The target is Ribonuclease 3 from Orientia, a member of an enzyme family that cuts double-stranded RNA. The binding site spans helices and loops, mostly near the start of the sequence shown.

Target sequence: MNNNNQHNTLYQVDDYTKLSKLQSKINYNFKNIDLLIEALTHPSINQYGYTKNYQRLEFLGDAVLNLVISEVLFTDFNCYNEGKLAKSRASLVCNESICQVAQKINLHEYIIMTVSEEKCGGKSNKNNIENAMEAIIGAIYLDGGICAIKDVIKSLWQILIKDNELYLISDPKSALQEWTQSKNLGIPTYKLSSKTGKAHNPLFEVMVKVKTLTPQYGKGKTLKIAQKNAAQLMLSTILID

Starting minibinder, 66 residues: SELEEIAAEYSRRLAELREEYRARLARGDEPSDEVRAEYEEQAYELRRETIQRAHAADQREAARRQ

Structure prediction before any mutation:
Amino acid sequence: MNNNNQHNTLYQVDDYTKLSKLQSKINYNFKNIDLLIEALTHPSINQYGYTKNYQRLEFLGDAVLNLVISEVLFTDFNCYNEGKLAKSRASLVCNESICQVAQKINLHEYIIMTVSEEKCGGKSNKNNIENAMEAIIGAIYLDGGICAIKDVIKSLWQILIKDNELYLISDPKSALQEWTQSKNLGIPTYKLSSKTGKAHNPLFEVMVKVKTLTPQYGKGKTLKIAQKNAAQLMLSTILID
Amino acid sequence: SELEEIAAEYSRRLAELREEYRARLARGDEPSDEVRAEYEEQAYELRRETIQRAHAADQREAARRQ
Repeated sequence: MNNNNQHNTLYQVDDYTKLSKLQSKINYNFKNIDLLIEALTHPSINQYGYTKNYQRLEFLGDAVLNLVISEVLFTDFNCYNEGKLAKSRASLVCNESICQVAQKINLHEYIIMTVSEEKCGGKSNKNNIENAMEAIIGAIYLDGGICAIKDVIKSLWQILIKDNELYLISDPKSALQEWTQSKNLGIPTYKLSSKTGKAHNPLFEVMVKVKTLTPQYGKGKTLKIAQKNAAQLMLSTILID
Repeated sequence: SELEEIAAEYSRRLAELREEYRARLARGDEPSDEVRAEYEEQAYELRRETIQRAHAADQREAARRQ
């Protein structure tokens, strides 16, 4: 009787080529490839407890991801108060965001699981995808250190971080006006509150006022900069809520 | 090449695991879920070892070309 599975056997060799492709997509080359294999190993493989799976790396990677994202927000979003920083971090590290990043690199194709887990939809399961992505982050941290994983996370999260920046970089006066009009709060008004400093180096303070909202004050070397900063501060207060 | 030799050894060892798995199922004196789980772990370990060997071979080749 013919029990030959030679065709399936040949396709198993392609696993190394697939890992080289994944490393190219994340722009990181592992020194210890076992860390990457472990990060991609679903717990279904681990029925007898002998095989390392991604759960311990996921635990570490969750902390690393939160640390790196916290640092990015602290450094690049210096107008955010603690509440906005926390809300922005939660948005950037939530399941949906991690799955977006994972989708761009087709991470689901690389997760190693049993045939039965795959038949139950394991490769499309968002929790499995989130866990493997966090495990990869932990693995890169162990293999390459904090500087390596900062570069990888900044690159992979680049689009999500830019989307979070939209209100601060583009046109905060226009963004505030759009928001207040959508809430039927009228149009923001701007009033010069003070002008201080020396004649050749003035400092302007501008108050922005919206109907029932607490007024906010922005400072700048020109009226335009002060107005922009006042609008940014009011936006940051609103977006916490 | 070294990568081809690694692939050929992988194929040979995997075929041996599959034959043992089928033989154990055919005897029918063990729970089939346990036999399958053990085979899947053995196949996983063989795959991991093969990837590690291929990676080491590529690292050696990269070092020679410095």

The site mixes nonpolar and aromatic target residues, including Y16, L19, I33, I37 and I45, with the acids D15 and D34. The binder meets it mainly through its second helix. All structures and binding effects here, however plausible, are computed rather than measured. Each mutant is made from the best design so far and compared with it.

Problem: Binder S11 and R18, on the first helix, make no steady target contact. What does S11→Q + R18→V do?

Solution: Predicted binding is unchanged, and neither is kept. Q11 only grazes target T9, and V18 finds no partner.

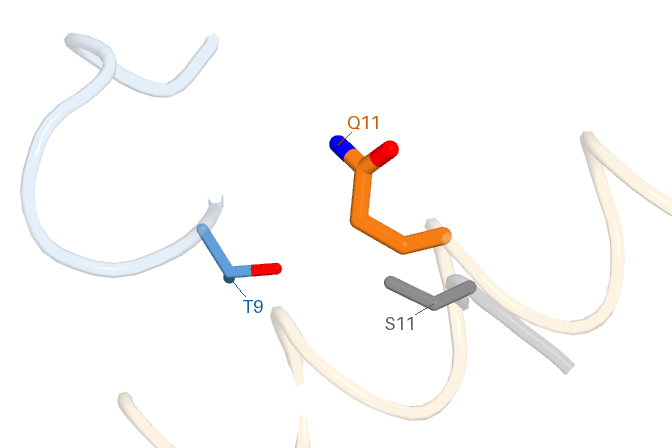
S11→Q near target T9, with the old side chain gray, the new one orange and target residues blue. Dashes in these pictures mark polar contacts in a single prediction; the text counts only contacts that most of the models share.

Problem: Binder R36 has no steady partner, while H55 lies against target Y16 and I33 and hydrogen-bonds to the F30 backbone. How does R36→Q + H55→Y fare?

Solution: The pair is predicted to be neutral and is dropped. Y55 preserves those contacts and adds a hydrogen bond to target Q23, perhaps offset by lost packing on target Q47 and I37.

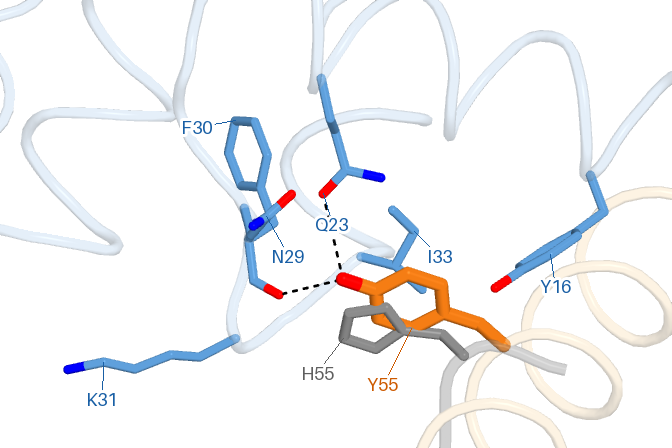
H55→Y with target Y16, Q23, F30 and I33.

Problem: On the second helix, E45 brushes target T51 and A54 rests on target Y16. What follows from E45→L + A54→M?

Solution: Predicted binding is improved, and both are carried forward. L45 still only brushes T51, whereas the longer M54 reaches target Q12 as well as Y16, and binder E40 gains contact with target V115. The extra packing may help, though this mutant cannot separate the substitutions.

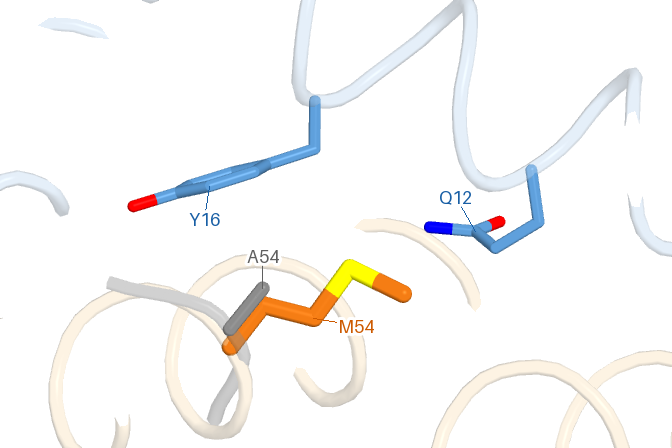
A54→M beside target Q12 and Y16.

Problem: Binder M54 now touches target Q12 and Y16. What if M54→E puts a charge there?

Solution: The calculation shows no preference, so methionine stays. E54 still lies against Y16, suggesting that the carbons of glutamate can also cover the ring.

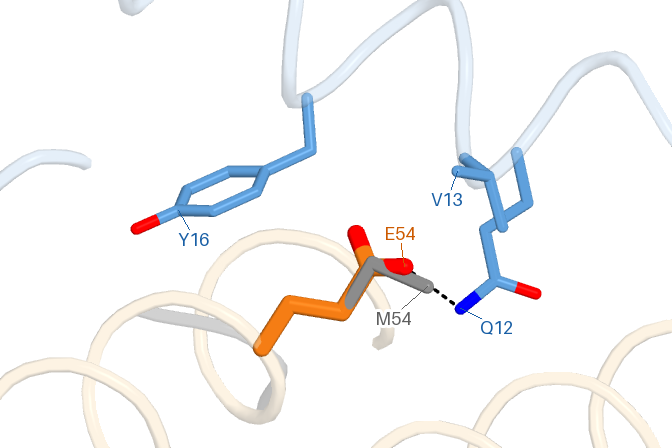
M54→E with target Q12, V13 and Y16.

Problem: Binder E41 hydrogen-bonds to T51 in a target loop. How does E41→H compare?

Solution: It is expected to be a weaker binder and is discarded. Its placement on the target is uncertain, so contacts cannot explain the result.

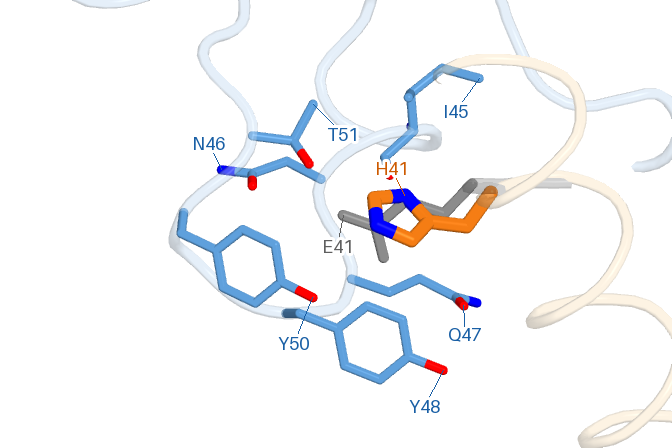
E41→H near target I45, Y48 and T51.

Problem: What about E41→D, which shortens that same partner of target T51 but retains its charge?

Solution: Predicted binding is greatly reduced, with no reliable bound arrangement, and E41 stays. Negative charge alone seems insufficient; aspartate's shorter reach and poorer fit in helices may both matter.

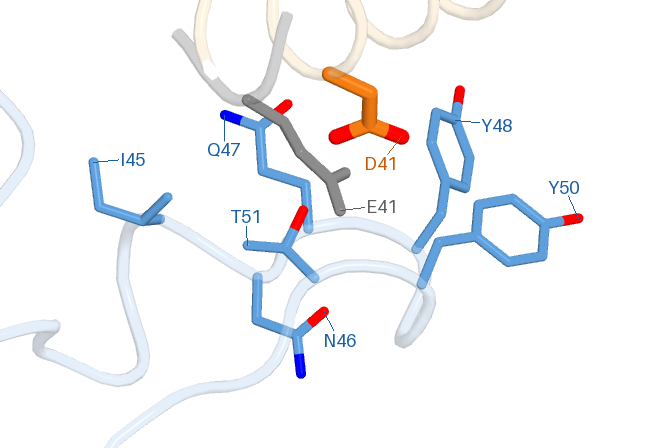
E41→D near target Q47, Y48 and T51.

Problem: Binder Y10, on the first helix, leans on target Q12. What does removing its hydroxyl with Y10→F do?

Solution: The substitution is favored by the calculation and kept. F10 has no steady target contact, but binder I51 gains packing on target D15 and I33, so the benefit may be indirect.

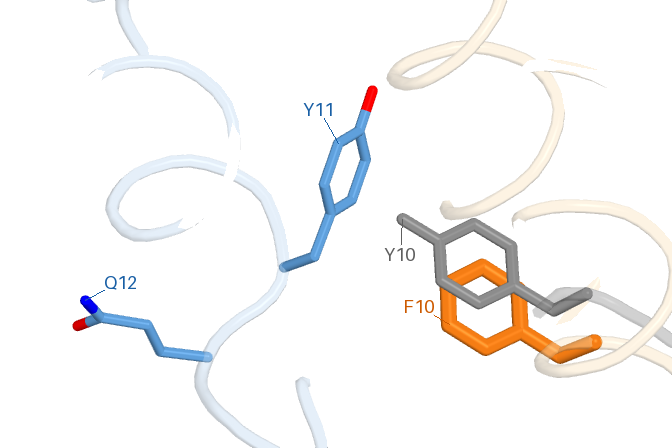
Y10→F beside target Y11 and Q12.

Problem: Binder A43 sits on the second helix without a steady target partner. Does A43→V matter?

Solution: It is predicted to be neutral, and alanine remains. Valine makes no lasting contact either, although binder R18 now meets target N5.

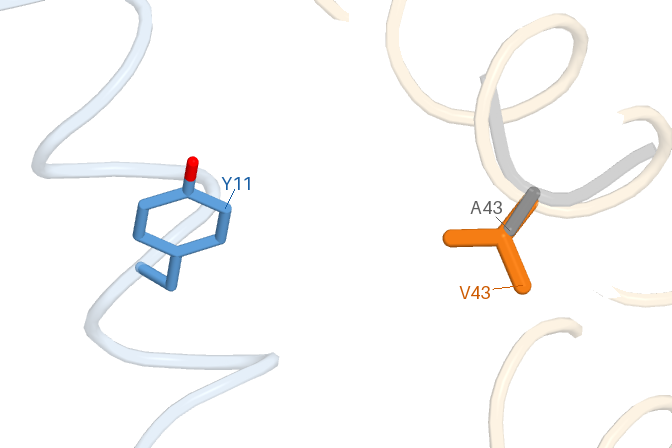
A43→V near target Y11.

Problem: Binder R36 makes no steady contact, while E38 packs against and hydrogen-bonds to target Y48. What comes of R36→F + E38→G?

Solution: Predicted binding is about the same, and neither is adopted. The binder shifts, with F36 meeting target V115 and G38 only skimming target Q47 and Y48. Gains and losses may cancel.

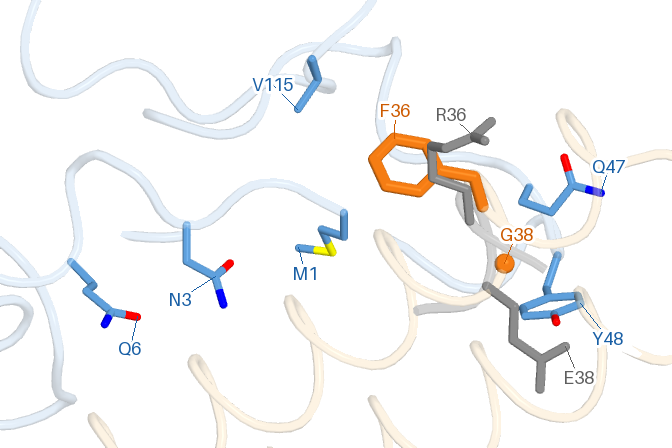
R36→F + E38→G with target Q47, Y48 and V115.

Problem: Binder I51 nestles among target D15, Y16, L19, I33 and I37. What is the effect of I51→T?

Solution: It is strongly disfavored by the calculation and rejected. No dependable complex emerges, probably because the smaller, polar threonine suits this largely nonpolar patch poorly.

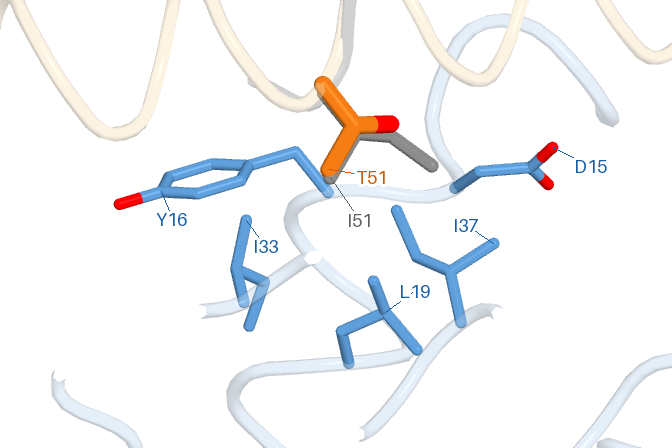
I51→T among target D15, Y16, L19, I33 and I37.

Problem: Binder M54 covers target Y16. How does M54→G fare?

Solution: It is predicted to weaken binding greatly, leaving the docking uncertain, so M54 stays. Alanine, methionine and glutamate all touch Y16; glycine has no side chain to offer and may also loosen the helix.

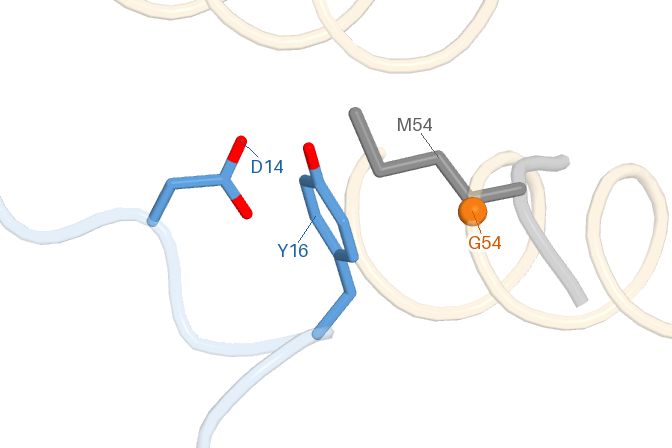
M54→G near target D14 and Y16.

Problem: Binder A43 lacks a steady partner, while I51 contacts target D15, Y16, L19, I33 and I37. What does A43→W + I51→L do?

Solution: This mutant is expected to be a much weaker binder and is set aside. It cannot be placed reliably. Leucine's different branching, tryptophan's bulk or both could be responsible.

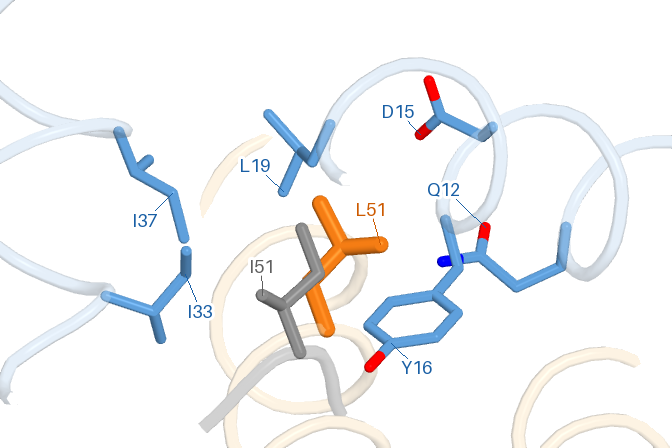
I51→L among target Y16, L19, I33 and I37.

Problem: Binder Y44 touches target I37, T41, I45, T51 and I112 and hydrogen-bonds to T41, while binder M54 rests on target Y16. What about Y44→Q + M54→L?

Solution: Predicted binding is sharply reduced, with no trustworthy placement, and both are dropped. Losing the well-packed ring is a plausible cause, but leucine may contribute.

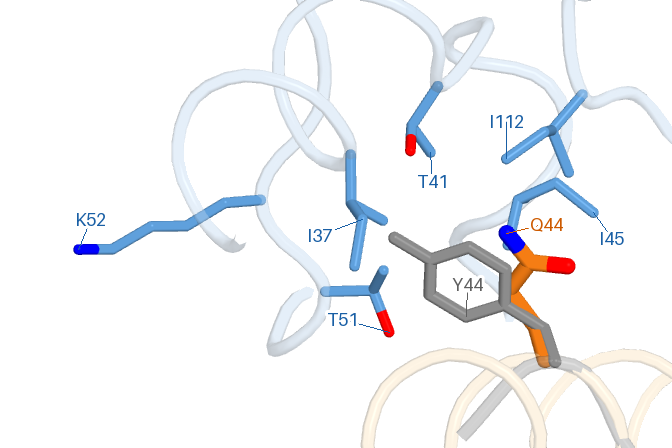
Y44→Q, laid onto the earlier design's pose, with target I37, T41, I45, T51 and I112.

Problem: Binder Q52 lies against target D34 and hydrogen-bonds to it. What happens with Q52→I?

Solution: The substitution is predicted to be beneficial and joins the best design so far. I52 retains the packing without the hydrogen bond. Binder F10 and R47 gain contact with target Q12 and Y11, respectively, while binder I51 loses target Y16. Packing may matter more than polarity at position 52.

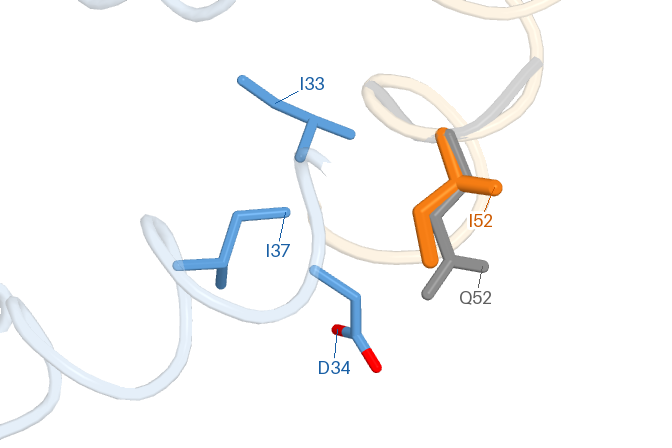
Q52→I beside target I33, D34 and I37.

Problem: Binder Y39 has no steady target contact, and E41 hydrogen-bonds to target T51. How does Y39→F + E41→F compare?

Solution: The pair is predicted to strengthen binding and is kept. F41 settles against target I45 and T51, while F39 stays unengaged. A large nonpolar ring may suit position 41 better than the acids or histidine do, though neither substitution is tested alone.

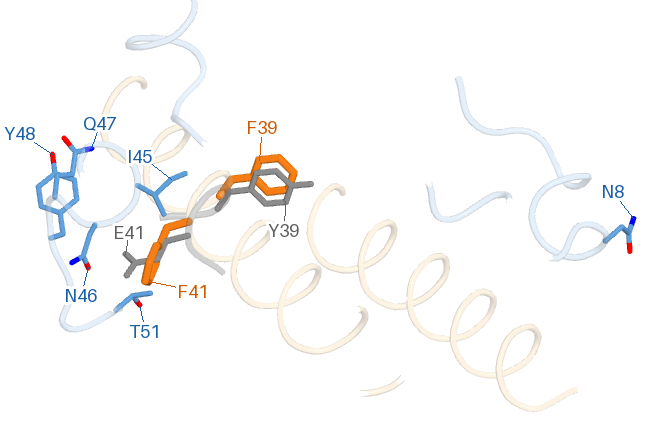
Y39→F + E41→F with target I45, Y48 and T51.

Problem: Binder H55 contacts target Y16, K31 and I33 and hydrogen-bonds to the F30 backbone. What does H55→M do?

Solution: It is predicted to be highly deleterious, with no well-defined complex, so histidine stays. Histidine and tyrosine both offer a ring and a hydrogen-bond donor, and methionine's lack of either is a likely reason.

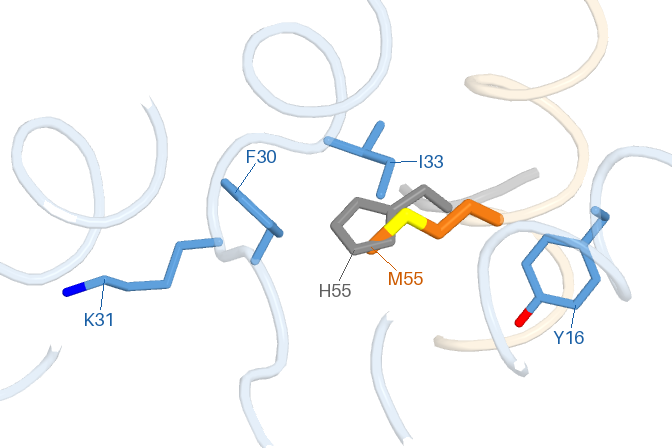
H55→M with target Y16, F30, K31 and I33.

Problem: Binder Y44 hydrogen-bonds to target T41 and also touches target I45, T51 and I112. What follows from Y44→R?

Solution: The calculation strongly disfavors it and finds no convincing placement, so tyrosine remains. Arginine can donate hydrogen bonds, but its flexible, charged chain probably cannot replace a ring among these isoleucines.

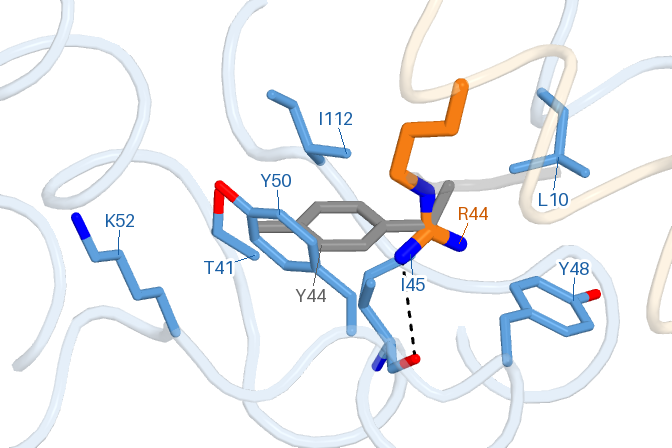
Y44→R near target T41, I45 and I112.

Problem: Binder L45 just grazes target T51. What does restoring glutamate with L45→E do?

Solution: Predicted binding is unchanged, and leucine is retained. E45 makes no steady contact, which hints that the earlier paired gain owes more to A54→M.

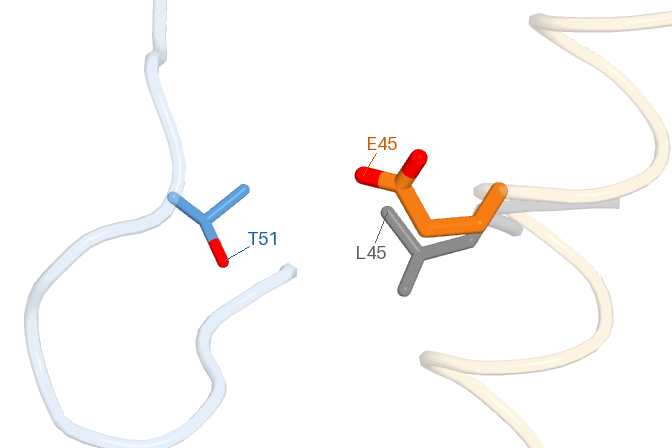
L45→E near target T51.

The overall best design carries Y10→F + Y39→F + E41→F + E45→L + Q52→I + A54→M. It is expected to be a much stronger binder than the start, and its interface is modelled with confidence.

Final sequence: SELEEIAAEFSRRLAELREEYRARLARGDEPSDEVRAEFEFQAYLLRRETIIRMHAADQREAARRQ

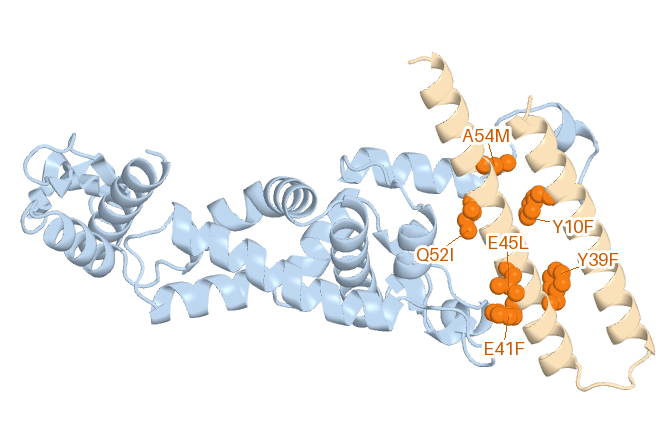
The final complex, with the target pale blue, the binder pale orange and side chains that differ from the start as orange spheres.

The predictions favor a binder whose second helix presents three anchors: tyrosine at 44 against target T41, I45 and I112; isoleucine at 51 against target L19, I33 and I37; and a hydrogen-bonding ring at 55, between target Y16 and I33. Around them, they favor isoleucine at 52, a side chain at 54 that covers target Y16, and probably phenylalanine at 41. Phenylalanine at 10 seems to help indirectly. Binder R47 and R48 form modelled salt bridges with target D15 and D34, and binder D58 hydrogen-bonds to target Y16, though no mutant tests these.

The predictions argue against threonine at 51, arginine at 44, methionine at 55, glycine at 54, and aspartate or histidine at 41. The pattern they favor is close nonpolar and aromatic packing along one helix, with the hydrogen bonds of its anchoring rings preserved.